# Fitting a nanobody to a plant glycosyltransferase

The starting design is a 116-residue nanobody that sits against UDP-glycosyltransferase 83A1-like, from Poales, using all three of its CDR loops and part of its framework. Every structure and every effect on binding described here is a computed estimate, presumably reasonable but never measured.

The target sequence, which may be one domain of the protein: MAAPHVLALPFPAQGHVIPLMQLSHRLVEHGVEVTFVNTEANHALELDAMPADGAGRPPLDGIHLVGVPDGLADGDDRKDIGKLVDALPRHMPGCLEELVRRVEASGGTKISWLIADQGMGWAFEVANKLGIRAACF

The starting nanobody: EVQLVESGGGLVQAGGSLGLSCSASGLLFDFVLLGWYRQAPGKQREFVARITSSGRTKYADTVKGRFTISRDNAKNTVYLQMNSLKPEDTAVYYCSSLTFRGRAYWGQGTLVTVSS

Predicted structure:
Amino acid sequence: MAAPHVLALPFPAQGHVIPLMQLSHRLVEHGVEVTFVNTEANHALELDAMPADGAGRPPLDGIHLVGVPDGLADGDDRKDIGKLVDALPRHMPGCLEELVRRVEASGGTKISWLIADQGMGWAFEVANKLGIRAACF
Amino acid sequence: EVQLVESGGGLVQAGGSLGLSCSASGLLFDFVLLGWYRQAPGKQREFVARITSSGRTKYADTVKGRFTISRDNAKNTVYLQMNSLKPEDTAVYYCSSLTFRGRAYWGQGTLVTVSS
């Protein structure tokens, strides 16, 4: 029986991303494939902070990190939770649908589960539309 | 498996131009952030440029106005166009894709030598 492929969707604010990433790491340790959704803004911050001497580092932990837009402009304050909450459900659903389609089209294990942060409640409607099982984190 | 393969390196005269490319496989290319780094002999690897999945770019101050990063998602390829090259640009250039907590996939590098 093949292990599932999980889409992990944190609320993209401090204090929410790391705990779901820690769960994702444990899932990979148990053979679960994980695609972890970050916002482009957060993803760029991680790359900008990456140490330059990372050449030849060991293979990935088995988590596929992807970046999608949060729907905010470059000048918008990402600490403004109200703006973030308003933008995510307008812009991110379409990106998630495309991501799921691309994973399935790639010939790999299709995404069959969504694990979404409590603050990403709109994502359960996306999971229902796509026929994907969902769990709250 | 993830593979990043750089190409396009070579010898070029100061003031000249050179285009690098990096072919990626094993990634959901449309959804990943990509970057270029370089390492001169005896020096630490340094940031050159990066591009988000939506096409937003950032450059090191030392290359702004001279280098352009771009991506072609249909070809799973990221490019670095280098113009107005200086001997100080001599380095091995590495393509990278960030993963988690400062870990990244890296290519093996392509050597660029700029002669005076």

Residues are numbered sequentially along each chain, not by an antibody scheme. In CDR1, binder L28 and F31 cover a largely hydrophobic patch around target V66, and binder D30 pairs with target R102. CDR2 is more polar: its S53 and S54 hydrogen-bond to target E40, while its R50, R56 and K58 form salt bridges with target D48 or D74. In CDR3, binder L98 lies against the target helix bearing H43 and L47, and binder F100 reaches target M21.

Each variant is compared with the parent sequence, meaning the best design up to that point.

## The CDR1 salt bridge

According to the prediction, D30->Q makes the binder worse at holding the target. Glutamine remains polar but lacks the negative charge that pairs with target R102, which may account for the loss. The variant cannot be placed reliably on the target, so its new contacts are unknown. The parent sequence stays.

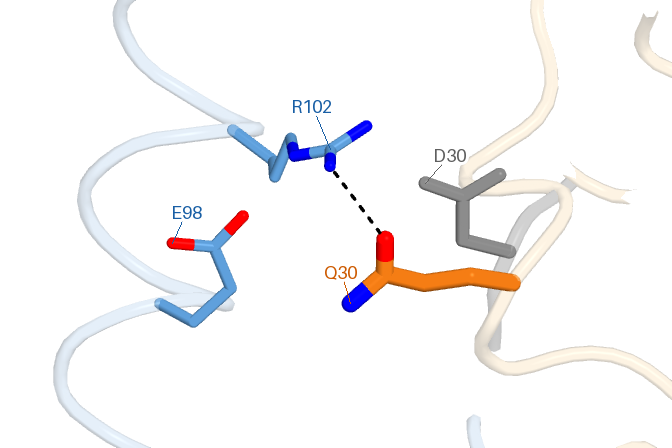
Binder D30->Q beside target E98 and R102, with the old side chain in gray, the new one in orange and target residues in blue. Here and below, any dashes link polar atoms that lie close in one sampled model; a bond that most other predictions lack is treated as absent in the text.

Checked in silico, D30->W looks like a downgrade. Again the modelled arrangement is too uncertain to interpret. A neutral amide and a large aromatic both fare worse than aspartate, suggesting that the charge opposite target R102 matters. The binder keeps D30.

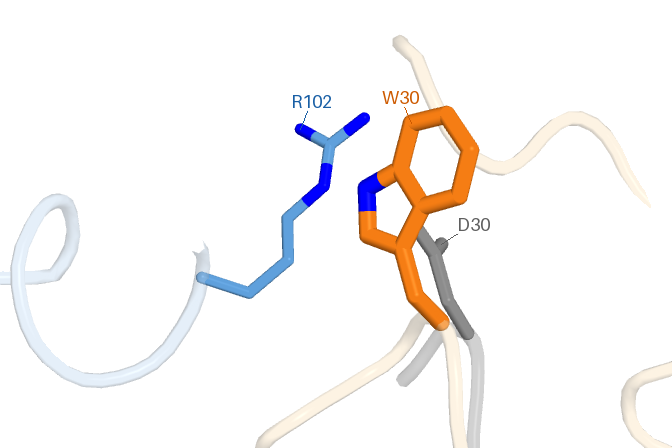
Binder D30->W beside target R102.

## CDR3 and the target's proline-containing loop

Here R103->Y raises predicted binding. The binder's arginine sits close to target R57, bringing two positive charges together. Tyrosine instead rests against target R57, P58, P59 and L65 and hydrogen-bonds to target H25. Relief of repulsion probably combines with the good fit of an aromatic ring against prolines. Elsewhere, binder Y37 and R45 gain contacts around target D53, while binder L33 and K58 lose some packing. This variant becomes the parent sequence.

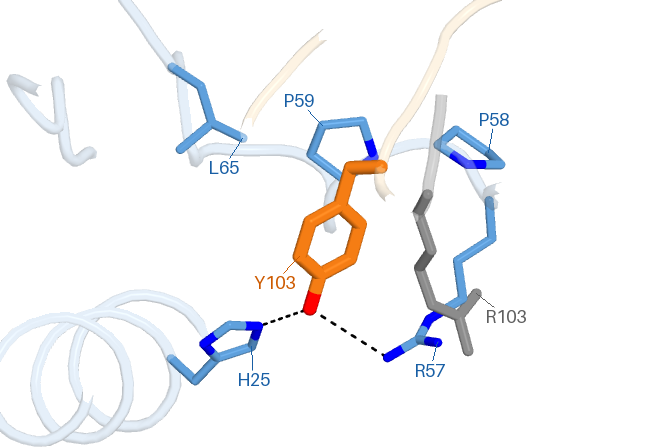
Binder R103->Y with target H25, R57, P58, P59 and L65.

## Around the target helix from E40 to D48

The prediction for T52->S leaves the binder no better or worse at holding the target. Threonine only grazes target E40, whereas serine, smaller by a methyl group, settles against it. The closer contact brings no clear benefit in this setting, and the mutation is not kept.

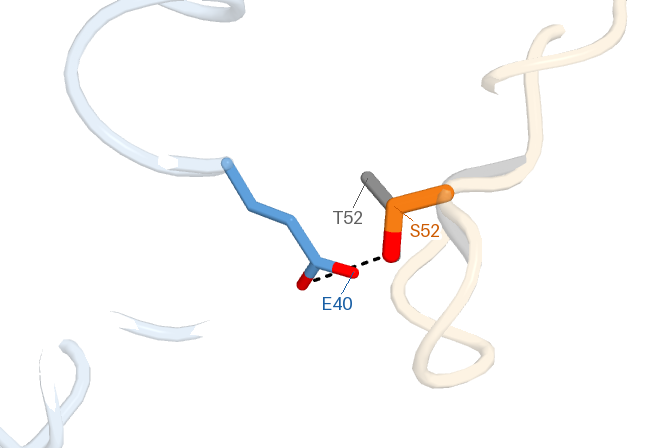
Binder T52->S beside target E40.

Checked together in silico, S53->L, T99->L and R101->Y look like an upgrade. Binder L53 trades the serine's side-chain hydrogen bonds for packing against target E40 and G67, while keeping its backbone bond to E40. Binder L99 loses a backbone bond to target H43 but touches target P59 as well as L65. At binder position 101, contact shifts from target I18 to V17 and M21, with a new backbone bond to target E46.

Nearby, binder T52 gains a hydrogen bond to target E40, and binder F100 leaves target V17 and M21 for H43. Greater burial of nonpolar surface is a plausible explanation, although no single mutation can take the credit. All three are carried forward.

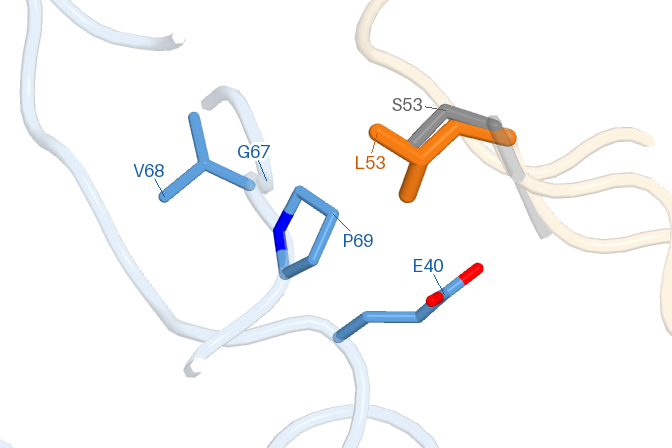
Binder S53->L with target E40, G67, V68 and P69.

Here L98->D sharply lowers predicted binding. Leucine lies against target L47 and makes a backbone hydrogen bond to target H43. Aspartate keeps neither interaction and only brushes the histidine. Binder L28 and Y37 also lose packing, although a few contacts form elsewhere. This parent sequence seems unable to seat a carboxylate beside the hydrophobic target L47, and the binder keeps L98.

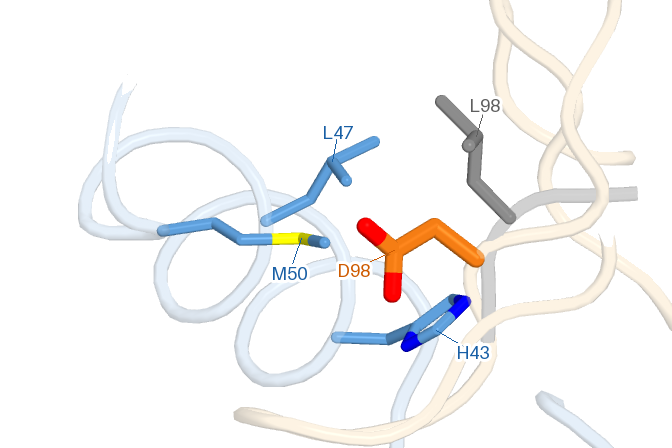
Binder L98->D with target H43, L47 and M50.

According to the prediction, T52->S, repeated in the present parent sequence, makes the binder better at holding the target. Both threonine and serine now touch and hydrogen-bond to target E40, and binder L53 loses its backbone bond to that residue, so the contacts do not explain the gain. The same mutation is neutral in the earlier parent, which suggests that its value depends on its neighbors. This time it is kept.

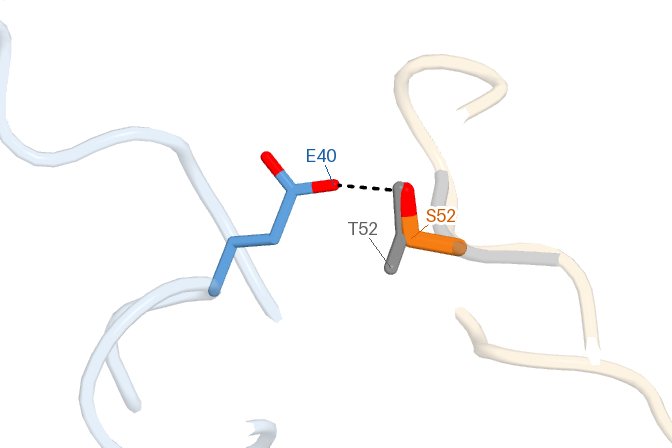
Binder T52->S and target E40.

In silico, the combination of L33->R, Y101->F and Y103->F looks like a downgrade. Binder R33 keeps the contact with target L47 and adds H43. Binder F101 preserves the tyrosine's contacts and adds target F36. Binder F103 still lies along the proline-containing loop, now touching target R57 too, but has no hydroxyl to bond with target H25. That missing bond, or a charge placed against target L47, could be responsible, but the effects cannot be separated. None of the three is kept.

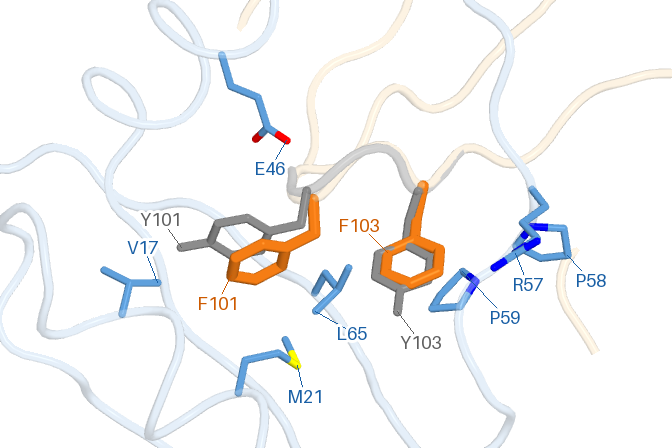
Binder Y103->F and Y101->F with target V17, M21, E46, R57, P58, P59 and L65.

Here L33->F, L34->M and A104->S together raise predicted binding. Where binder L33 touches only target L47, phenylalanine spreads across E40, H43, A44 and L47, one face of the target helix. Binder residue 34 has no stable target contact before or after. Binder S104 keeps the backbone hydrogen bond with target R57 but loses the alanine's packing against target G56.

Binder G102 also switches its backbone bond from target E46 to R57. The broader coverage of the helix is an attractive explanation, though this variant does not isolate it. All three mutations enter the parent sequence.

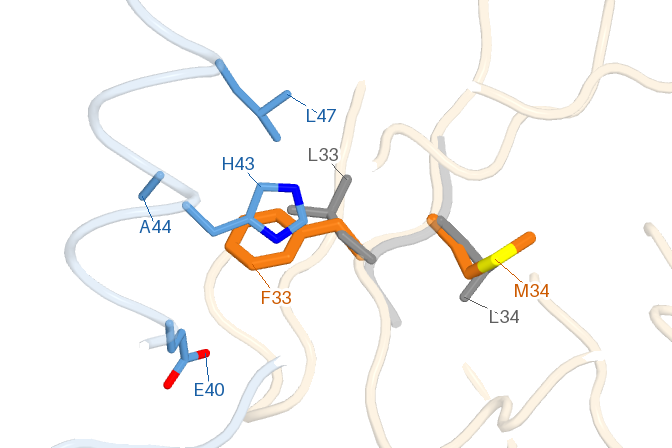
Binder L33->F and L34->M with target E40, H43, A44 and L47.

## The edge of CDR2

With T57->I, the binder is predicted to hold the target no better or worse. Neither side chain makes lasting contact with the target, so the added hydrophobic surface presumably has nothing to cover. Elsewhere, binder S104 gains a hydrogen bond to target G56 and binder F47 loses one to target A52. The parent sequence is unchanged.

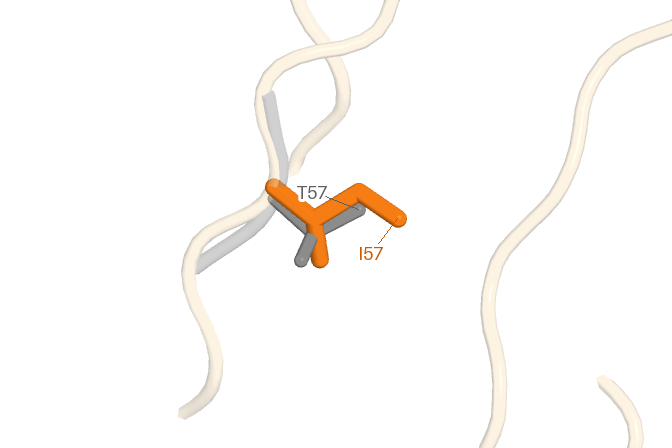
Binder T57->I, with no target residue close enough to be drawn.

## Packing surfaces across the CDRs

Checked in silico, F100->L looks like a downgrade. The binder's phenylalanine reaches target M21, F36, N38, H43, L65 and V66. Leucine touches only the polar target residues N38, H43 and E46. It may fit poorly because it leaves a nonpolar side chain among polar neighbors with which it cannot hydrogen-bond. The binder keeps F100.

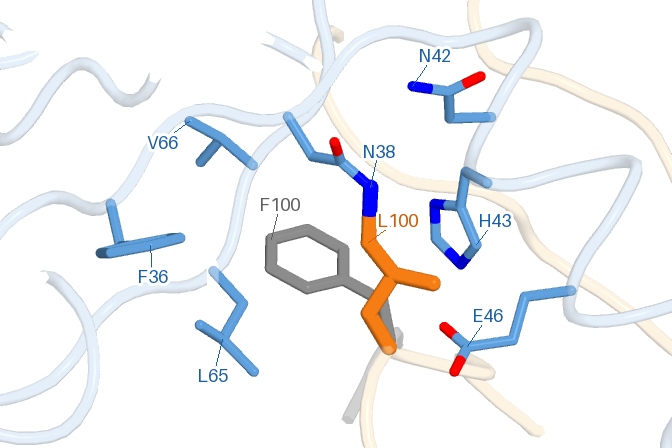
Binder F100->L with target F36, N38, N42, H43, E46, L65 and V66.

Here F31->S keeps predicted binding steady. The binder's ring lies against target V66, E98, L99 and R102. Serine retains the contact with target V66 and the backbone bond with target G67, and it adds a hydrogen bond to target R102, against which binder D30 now also packs. These gains may offset the loss of the ring. The mutation is not carried forward.

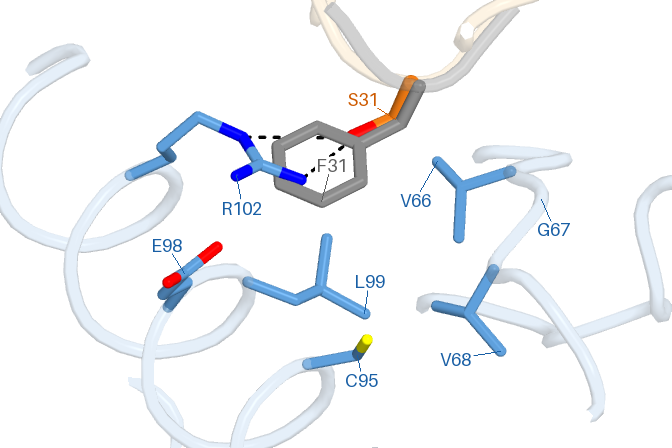
Binder F31->S with target V66, G67, V68, C95, E98, L99 and R102.

According to the prediction, L53->Y, L99->G and Y105->P together make the binder far worse at holding the target. Binder Y53 keeps the leucine's packing and adds hydrogen bonds to the backbone of target E40 and V68. In CDR3, however, G99 gives up the packing against target P59 and L65, and P105 loses the tyrosine's hold on target P58 and P59.

Stripping side chains from this target loop is a likely cause. Glycine and proline may also alter the shape of CDR3, since one loosens a backbone and the other restricts it. The blame cannot be assigned to any one mutation, and the parent sequence stays.

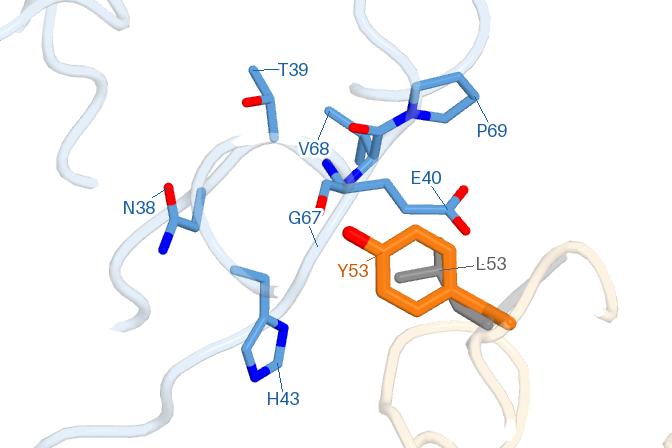
Binder L53->Y with target N38, T39, E40, H43, G67, V68 and P69.

## Along the CDR3 loop

Checked in silico in the present parent sequence, L98->D looks like a wash. Aspartate now keeps both the backbone bond to target H43 and the contact with target L47, in contrast to its large penalty earlier. Binder F33, which now covers the same helix, may steady the site, but other mutations have also entered in between. The binder retains L98.

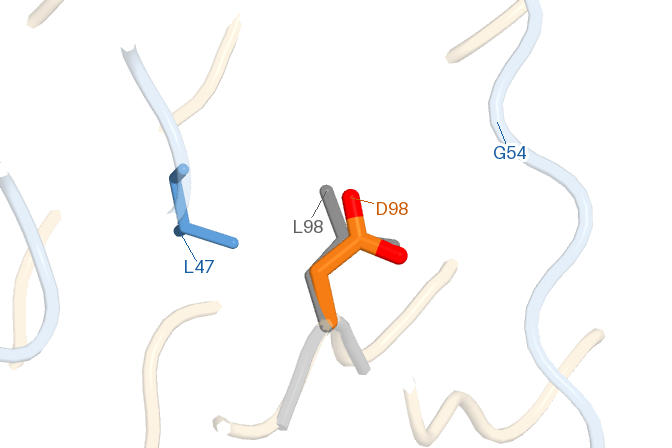
Binder L98->D with target L47 and G54.

Here Y101->R, a return to the starting residue, keeps predicted binding steady. Tyrosine rests against target M21 and H25, whereas arginine reaches target I18. Both make the backbone bond to target E46, which may matter more than the side chain. Although Y101 arrives as part of an improved variant, the present design does not appear to depend on it. The parent sequence is unchanged.

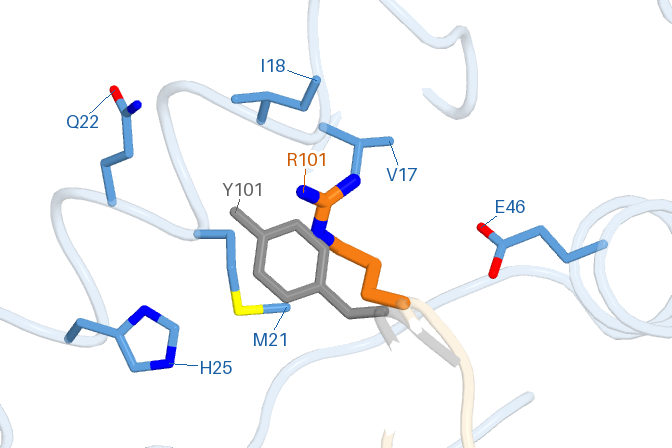
Binder Y101->R with target V17, I18, M21, Q22, H25 and E46.

The prediction for F100->S leaves the binder no better or worse at holding the target. Serine gives up most of the ring's packing, but it hydrogen-bonds to target N38 and makes a backbone bond to target H43. Binder Y101 picks up target V17, F36 and L65, while binder Y103 loses its bond to target H25. Serine may be tolerated where leucine is not because it satisfies polar neighbors and lets the adjacent tyrosine cover part of the vacated surface. F100 stays in the parent sequence.

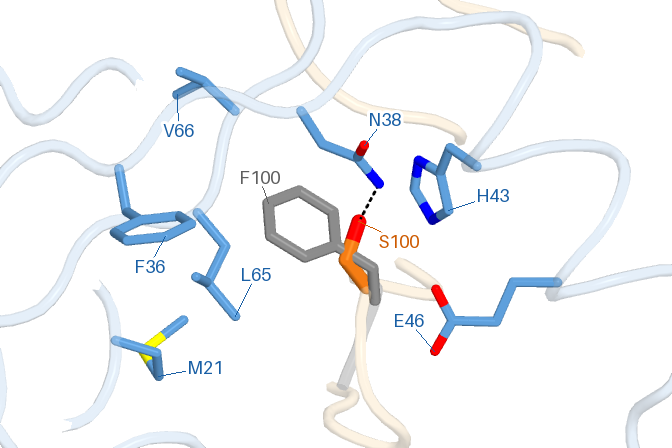
Binder F100->S with target M21, F36, N38, H43, E46, L65 and V66.

In silico, S104->Y looks like a wash. The backbone hydrogen bond with target R57 persists, and the ring adds contact with target G54 and G56 to no clear benefit. Alanine, serine and tyrosine all make that bond, so this binder position probably works mainly through its main chain. The mutation is not kept.

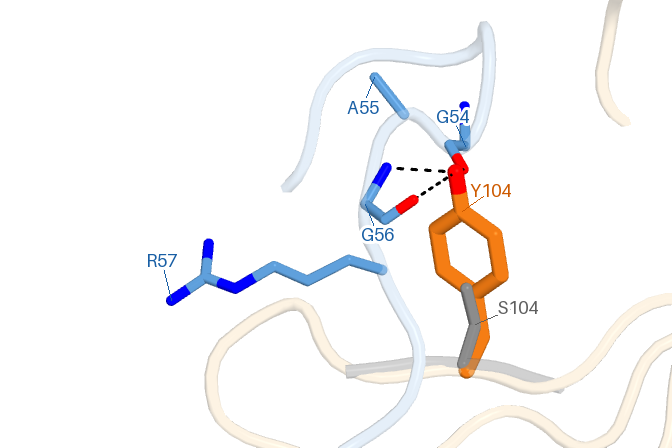
Binder S104->Y with target G54, A55, G56 and R57.

## The interface as a whole

The best design carries L33->F, L34->M, T52->S, S53->L, T99->L, R101->Y, R103->Y and A104->S. It is predicted to bind far better than the starting design, and its interface is modelled with confidence.

Its sequence: EVQLVESGGGLVQAGGSLGLSCSASGLLFDFVFMGWYRQAPGKQREFVARISLSGRTKYADTVKGRFTISRDNAKNTVYLQMNSLKPEDTAVYYCSSLLFYGYSYWGQGTLVTVSS

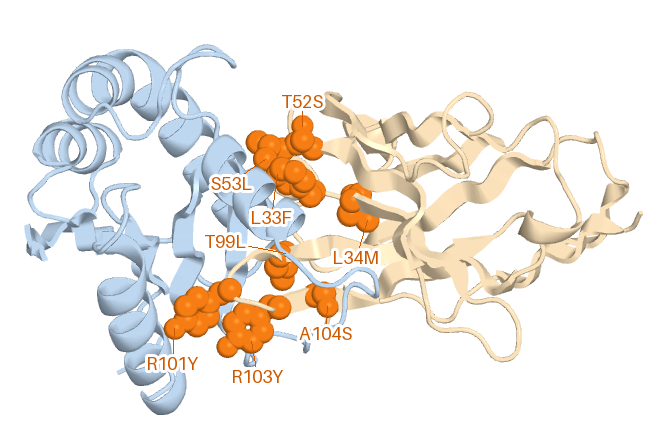
The whole final complex, with the target in pale blue, the binder in pale orange and the side chains that differ from the start as orange spheres.

The predictions favor a binder that covers the target's R57 to P59 loop and nearby L65 with aromatic and aliphatic side chains. The clearest case is tyrosine at binder position 103, which also bonds to target H25, supported by binder L99 and Y105. Along the target helix from E40 to L47, the favored design places phenylalanine at binder position 33, serine at 52 and leucine at 53, though only the serine is tested alone. Complementary charges surround this packing: binder D30 faces target R102, and binder R50, R56 and K58, which are never varied, face the target's acidic residues.

The predictions disfavor removing the charge at binder position 30, arginine at 103, leucine at 100, and the combinations that put glycine at 99 with proline at 105, or arginine at 33 with phenylalanine at 103. Leucine is safer than aspartate at binder position 98, and either phenylalanine or serine serves at 100. Binder positions 31, 101 and 104 accept quite different side chains, in each case with a backbone hydrogen bond to the target preserved.